Tuning a minibinder against a bacterial EIIA subunit

The target, bacterial PTS transporter subunit EIIA: MRLSDLFSDENIELDFPPAEKEKLLEEIIKDLDSKALIKDYDLTLQHVIEREKVMSTGIGNGVAIPHAYSDGVNQLVAGFFRTSHGVDFSAVDGKAVDLIFIILGPKENRRDHIKILAKISRLLHHEEFREGLRKAPTPKAVFDVFKRFGDR

The starting design, an 86-residue minibinder: DDEFEPSDFIILMIRLASLFSNPRAKRRFQKFLNRFFDEVEEEVDNVDDDDVLDVLEKFFEKQLRQLFQLMVKYPEEEEEEEEEKQ

This is the structural model for those sequences.
């Protein structure tokens, strides 16, 4: 599974409004739901919030990877959201987060869920990847960054 | 521990490696993480879906032991040594 296979204009948002963490997650799921990527909004949101409370997914360098297993989606769903200002995610390095990758899927997709989480995590430790995402002016440019770094 | 979740363990490994303050070991922890991410993908590619949790649990146990060995090999004592150079 290639990283670029999970993304299109529907799940890449570059000027997403910042908000406090739980409100931000609510708005992210609402955005995905408005694009018919969510089957059950309340269930999906519940599972994402519950997972985030177990241990923050703010992995440092302005990045968070909120994720959950949920029957509120029918298949593996991903989204990339860039906020205009940093959001407090209780990240491991204390820095505010502006790059958010969300990953959702039923438990039946555990294998793919784990593979994508690992791939995204690895890429997000590279400054060139993060800066490419921050400087991208359009979803197409984000897609090109995914292809350059993530489809190898 | 009754509810092992591989995705939680991936985040835990990142957070633990990020908290280590020894500057000489930082590059070694980053190399460890990069290899860890590549090996996670390889481990799940070679097993049936029914076996994924068991395989990953054993793999993560091994990875945690390796991380612990790095932490023991590069203790905090180097911070005290740097202060003495002043």
């Amino acid at each position: 599974m290639r990283l670029s296979d999970l993304f299109s204009d529907e799940n890449i948002e570059l000027d997403f409004p910042p908000a406090e963490k739980e409100k931000l997650l609510e708005e992210i799921i609402k955005d995905l739901d408005s694009k018919a990527l969510i089957k059950d909004y309340d269930l999906t949101l519940q599972h994402v919030i519950e997972r985030e409370k177990v241990m923050s997914t703010g992995i440092g360098n302005g990045v968070a990877i909120p994720h959950a297993y949920s029957d509120g989606v029918n298949q593996l769903v991903a989204g990339f959201f860039r906020t205009s200002h940093g959001v407090d995610f209780s990240a491991v390095d204390g820095k505010a987060v502006d790059l958010i990758f969300i990953i959702l899927g039923p438990k039946e997709n555990r294998r793919d869920h784990i593979k994508i989480l690992a791939k995204i995590s690895r890429l997000l430790h590279h400054e060139e990847f993060r800066e490419g995402l921050r400087k991208a002016p359009t979803p197409k440019a984000v897609f090109d960054v995914f292809k350059r770094f993530g489809d190898r | 521990d009754d509810e092992f979740e591989p995705s939680d363990f991936i985040i835990l490994m990142i957070r633990l490696a990020s908290l280590f303050s020894n500057p000489r070991a930082k590059r070694r922890f980053q190399k460890f993480l990069n290899r860890f991410f590549d090996e996670v993908e390889e481990e799940v590619d070679n097993v049936d879906d029914d076996d994924v949790l068991d395989v990953l649990e054993k793999f993560f146990e091994k990875q945690l032991r390796q991380l612990f060995q790095l932490m023991v090999k590069y203790p905090e004592e180097e911070e005290e040594e740097e202060e003495e150079k002043q």

The site on the target combined a helical stretch from Arg110 to His125, the helix residue Arg51, the strand residues His67 and Tyr69, and loops carrying Met55, Ile59 and Val92. It mixed nonpolar surface with many basic side chains, and the binder met it with three helices and nearby loops.

All structures and outcomes here were computed, and none was measured in an assay. Each variant made one substitution in the best design so far, called the incumbent, and was compared with it.

1. With L33A, the binder was predicted to bind much less strongly. Its Leu33, in helix 2, had only grazed the target's His125, yet the alanine variant had no reliable pose. So light a contact hardly explains the loss; the leucine may have supported the binder's own fold. The starting design remained the incumbent.

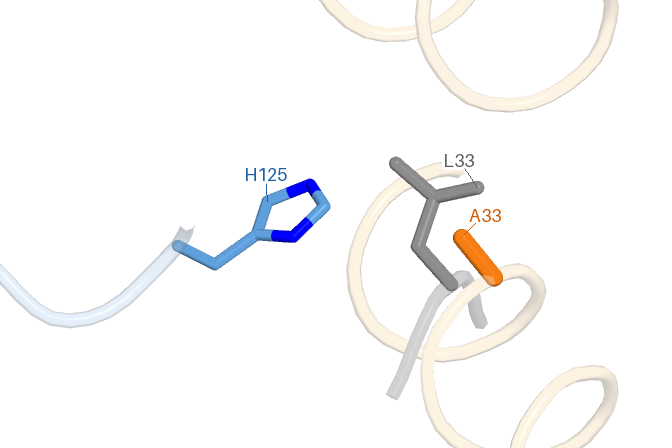
L33A near the target's His125, with the old side chain in gray, the new one in orange and target residues in blue. Here and below, any dashes link polar atoms that lie close in one sampled model; the text follows the consensus of the predictions, so the two can differ.

2. When it came to E41H, predicted binding got worse. The binder's Glu41, in helix 2, had packed against the target's Lys119 and formed a salt bridge with it. With histidine, the complex could not be modelled with confidence, so what the new side chain did there is unknown. Glu41 stayed.

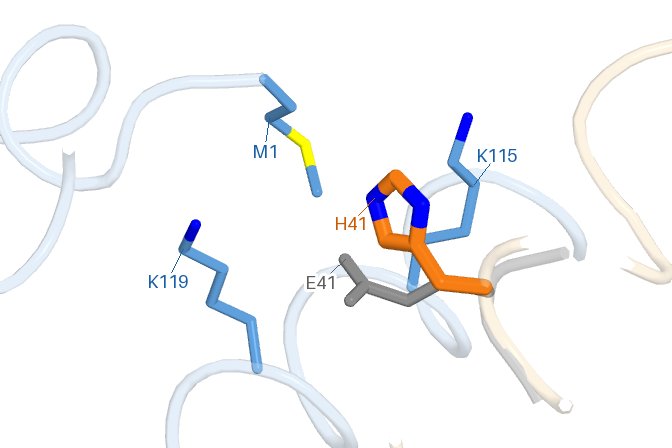
E41H with the target's Met1, Lys115 and Lys119.

3. F37L outperformed the incumbent in predicted binding. The binder's Phe37, also in helix 2, had rested on the target's Ser121, Arg122 and His125. Leucine kept Ser121 and Arg122 but traded His125 for Ala118. A smaller, more flexible nonpolar side chain probably sat more comfortably against this helix face. This variant became the incumbent.

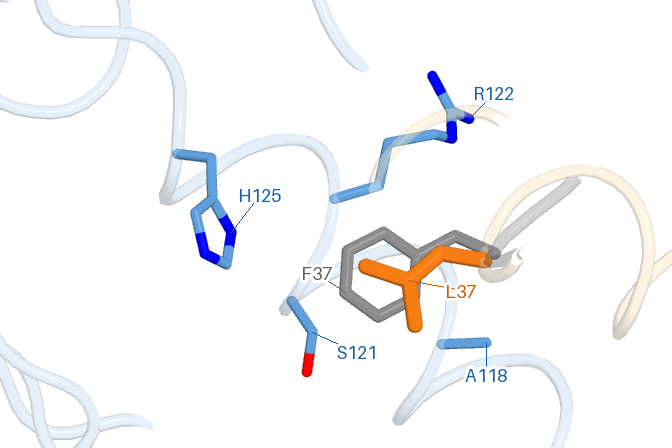
F37L with the target's Ala118, Ser121, Arg122 and His125.

4. Given E5N, the binder was expected to bind about as strongly as before. Its loop residue Glu5 had packed on and hydrogen-bonded to the target's Tyr69, and paired with the charge of Arg110. Asparagine only brushed Tyr69 and Arg51. However, the binder's Ser7 picked up a hydrogen bond to Tyr69 and its Ile11 packed on the target's Ile59, which may have compensated. The incumbent was kept.

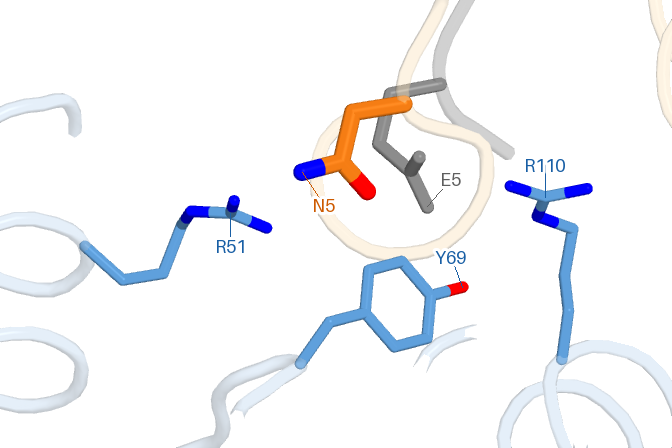
E5N with the target's Arg51, Tyr69 and Arg110.

5. As for D49T, predicted binding fell sharply. The binder's Asp49, in helix 3, had formed a salt bridge with the target's Arg111, and the threonine variant yielded no dependable pose. Neutral, branched threonine is probably a poor stand-in for a carboxylate at this basic patch. Asp49 stayed.

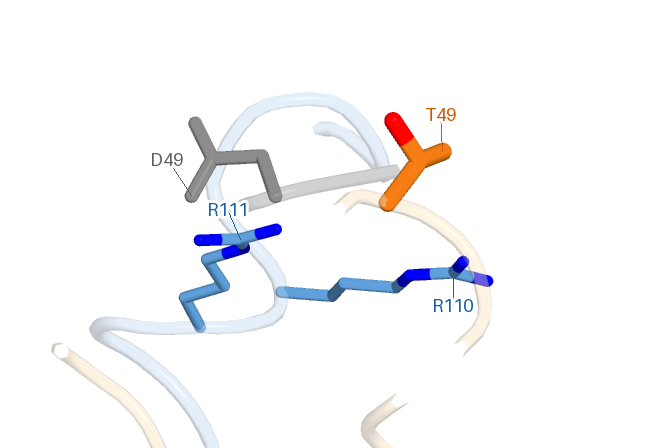
D49T with the target's Arg110 and Arg111.

6. D45W underperformed the incumbent in the prediction. The binder's Asp45, in the loop after helix 2, had made a salt bridge with the target's Lys115, whereas tryptophan only packed against it. Contacts shifted elsewhere too: the binder's Val44 gained the target's Ile114, while its Leu37 lost Ala118. Bulk apparently could not replace the charge pair, and the substitution was dropped.

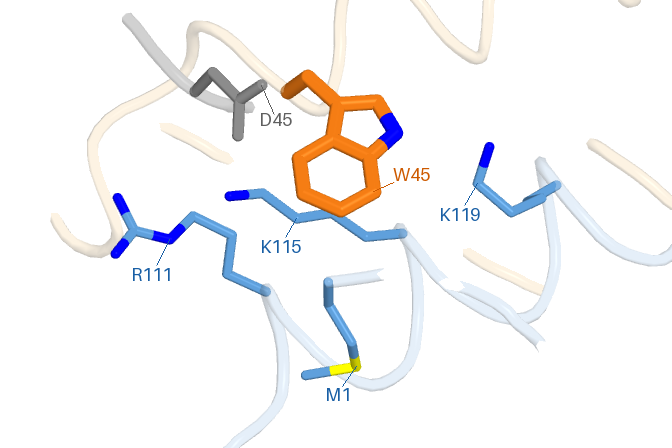
D45W with the target's Met1, Arg111, Lys115 and Lys119.

7. Edited by S7H, the binder was predicted to bind less strongly. Its Ser7, in helix 1, had lain at the fringe of the target's Arg51, His67, Tyr69 and Leu117. Histidine hydrogen-bonded to His67 and packed on His67, Tyr69 and His113, but the binder's Glu5 lost its hydrogen bond to Tyr69. The ring may have crowded this corner despite its new contacts. Ser7 was retained.

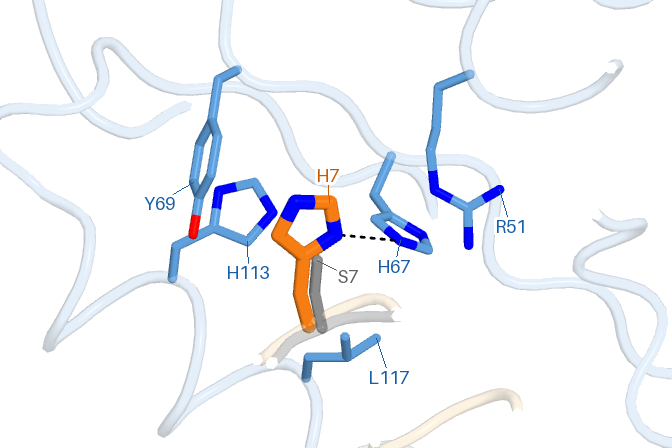
S7H with the target's Arg51, His67, Tyr69, His113 and Leu117.

8. For P6Y, modelled binding got much worse. Proline and tyrosine both packed on the target's Ile114 from the start of the binder's helix 1. The binder's Glu5 again lost its bond to Tyr69, while its Gln30 gained one to the target's His125. These shifts do not readily explain so large a drop. Proline suits the first turn of a helix, and its compact, rigid ring may have been what mattered. It stayed.

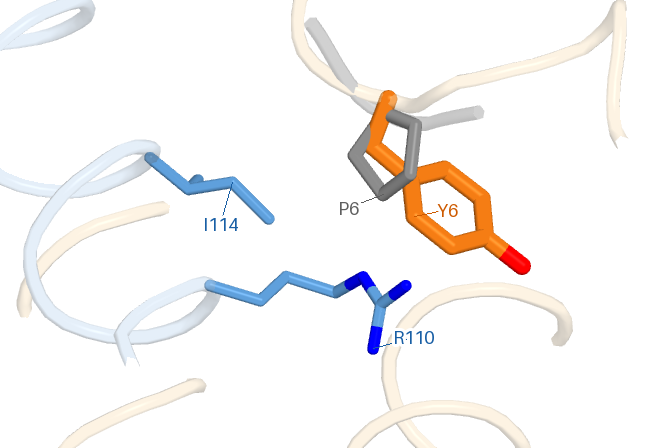
P6Y with the target's Arg110 and Ile114.

9. L37N fell far short of the incumbent in predicted binding. The binder's Leu37 had covered the target's Ala118, Ser121 and Arg122, and with asparagine no convincing pose emerged. The two side chains are similar in size, but an amide is costly to bury without hydrogen-bond partners. Together with the phenylalanine result, this suggested a preference for a medium-sized nonpolar residue. Leu37 was kept.

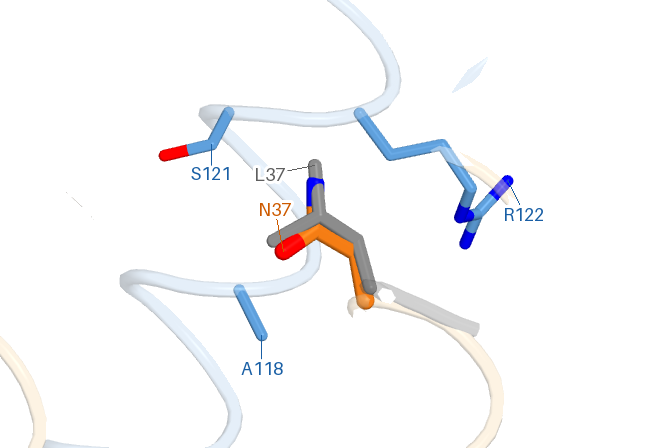
L37N with the target's Ala118, Ser121 and Arg122.

10. With I10E, the binder was expected to bind far more weakly. Its Ile10, in helix 1, had packed on the target's Leu117, and the glutamate variant could not be placed reliably. Although the wider site was basic, this spot was nonpolar, and burying a charge there was the likely problem. The incumbent stood.

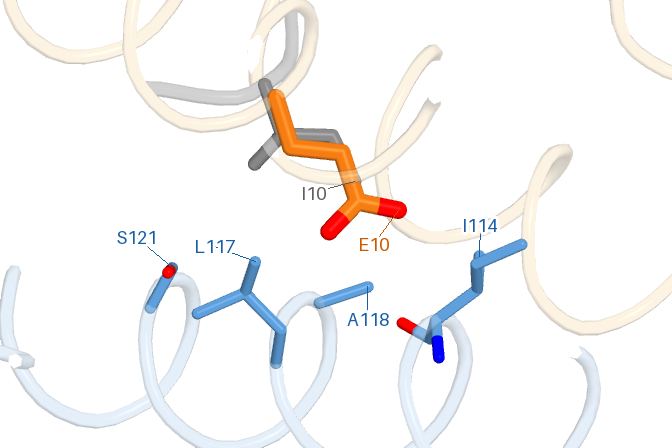
I10E with the target's Ile114, Leu117, Ala118 and Ser121.

11. When it came to L56I, predicted binding dropped steeply. The binder's Leu56, in helix 3, had packed on the target's Ile114, which isoleucine scarcely reached. The binder's Glu5 also lost its hydrogen bond to Tyr69. Isoleucine has the same atoms as leucine but branches closer to the backbone, so shape was probably at fault. Leu56 stayed.

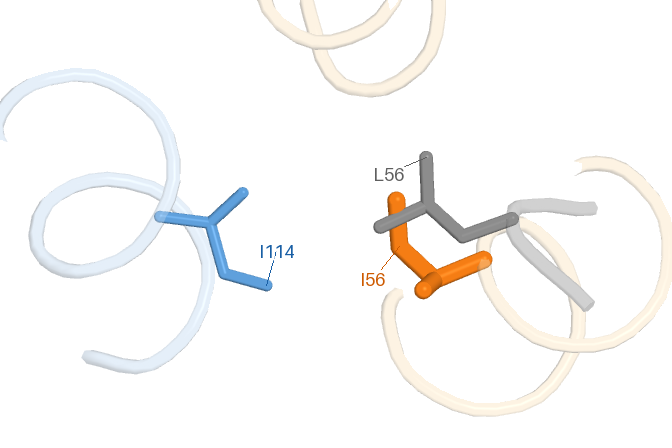
L56I with the target's Ile114.

12. A17L beat the incumbent in predicted binding. Neither alanine nor leucine at this helix 1 position made lasting contact with the target. Elsewhere, the binder's Glu41 gained packing on the target's Lys115, while its Leu19 and Leu33 lost Val92 and His125, respectively. The contacts do not explain the gain, though leucine may have improved packing within the binder. A17L joined F37L in the incumbent.

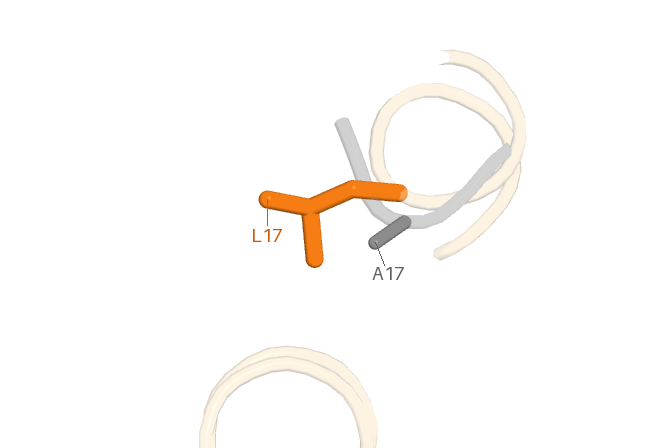
A17L, with no target residue close enough to be drawn.

13. Carrying L56W, the binder was predicted to bind much less strongly. Tryptophan still packed on the target's Ile114, as leucine had, but the binder's nearby Asp49 and Val52 lost contacts with the target's Arg111, and its Glu41 lost Lys115. The large ring may have nudged helix 3 out of place. With isoleucine also disfavored, position 56 seemed to need leucine's particular shape, and leucine was kept.

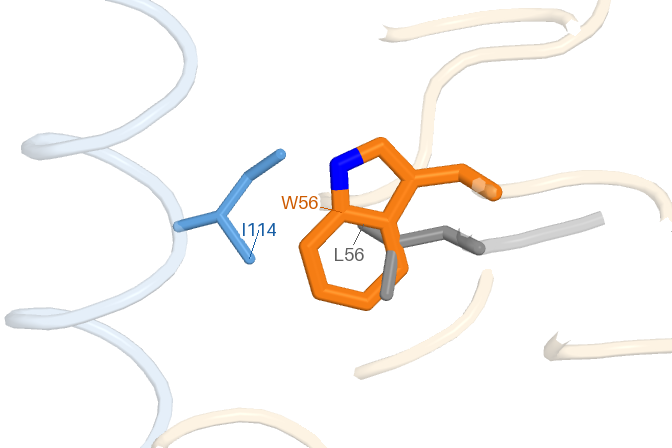
L56W with the target's Ile114.

14. As for E41Y, predicted binding got better. The binder's Glu41 had by now formed salt bridges with the target's Lys119 and Arg122. Tyrosine gave these up, kept the packing on Lys115 and Lys119, and hydrogen-bonded to the backbone of the target's Met1. The binder's Asn34 also engaged Arg122, and its Ile10 reached Ile114. Charge was evidently dispensable here. Since histidine had fared worse, albeit in an earlier design, tyrosine's longer reach and hydroxyl may have mattered more than simply having a ring. E41Y was carried forward.

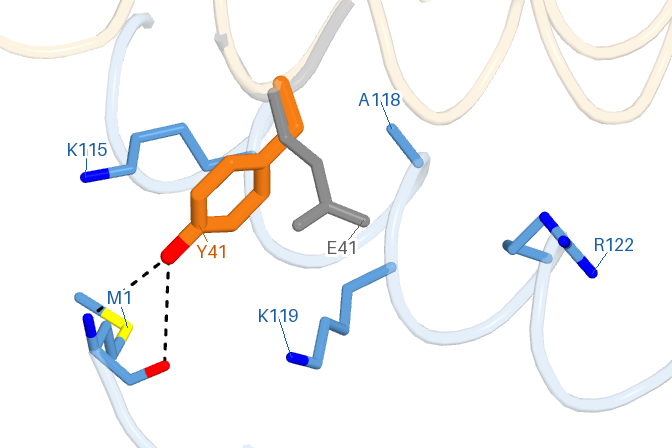
E41Y with the target's Met1, Lys115, Ala118, Lys119 and Arg122.

15. D49T, tried on this newer incumbent, underperformed it in the prediction. The binder's Asp49 had been hydrogen-bonding to the backbone of the target's Arg110 and Arg111. Thr49 made only a bond from its own backbone to Arg111, and the binder's Val44 stopped packing on that arginine. The penalty was milder than before, but both results suggested that aspartate anchored this spot better, whether through a salt bridge or hydrogen bonds. Asp49 stayed.

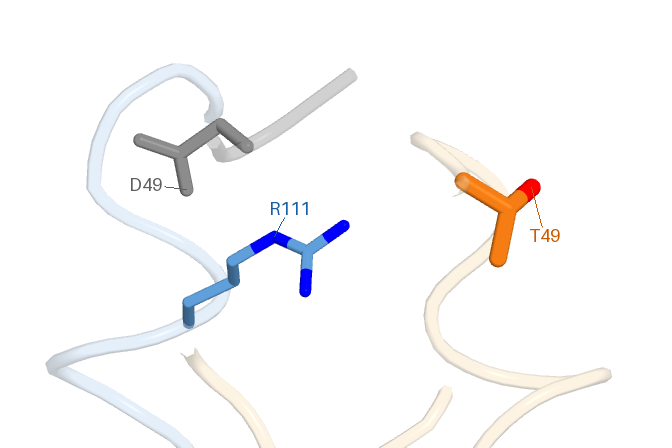
D49T with the target's Arg111, the old binder laid onto the new pose.

16. With F20Y, the binder was expected to bind about as strongly as the incumbent. Neither ring at this loop position touched the target consistently. The binder's Leu19 regained the target's Val92, while its Ile10 lost Ile114. The added hydroxyl seemed to matter little, and the substitution was not adopted.

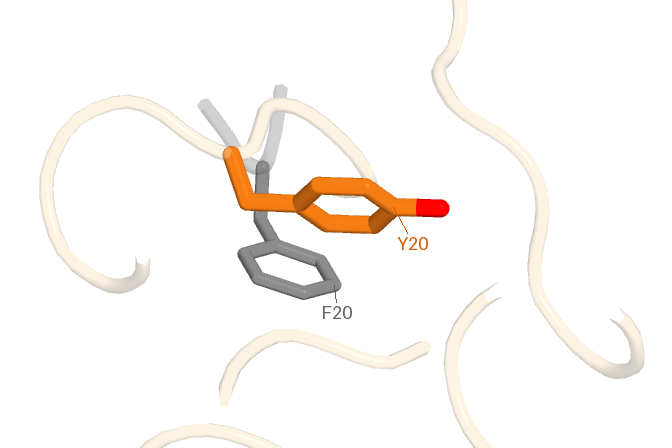
F20Y, with no target residue close enough to be drawn.

The best design overall combined F37L, A17L and E41Y. It was predicted to bind far better than the starting design, with a confidently modelled interface.

Its sequence: DDEFEPSDFIILMIRLLSLFSNPRAKRRFQKFLNRFLDEVYEEVDNVDDDDVLDVLEKFFEKQLRQLFQLMVKYPEEEEEEEEEKQ

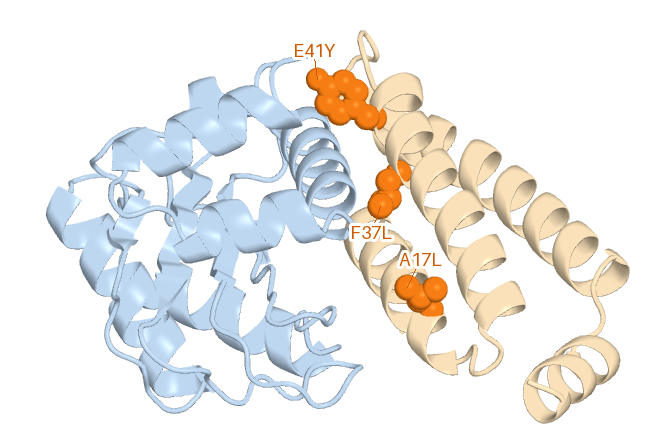
The final complex, with the target in pale blue, the binder in pale orange and the side chains that differ from the start as orange spheres.

For this target, the predictions favored closely fitting nonpolar side chains along the helix that carries Ile114, Leu117 and Ala118. On the binder, that meant Pro6, Ile10 and Leu56 around Ile114 and Leu117, and Leu37 over Ala118, Ser121 and Arg122. Leucine was also favored at binder positions 17 and 33, perhaps for the sake of the fold. The binder's Ile11, Leu12, Ile14 and Arg15 covered the target's Met55 and Ile59 loop, though they were never varied.

At the target's basic residues, the predictions favored the binder's Asp45 beside Lys115 and Asp49 beside Arg110 and Arg111, but tyrosine at position 41, against Lys115 and Lys119. Binder positions 5 and 20 tolerated the substitutions tried. The predictions argued against polar or charged residues at 10 and 37, bulky rings at 6, 7, 45 and 56, histidine at 41, threonine at 49, and even the seemingly mild change to isoleucine at 56.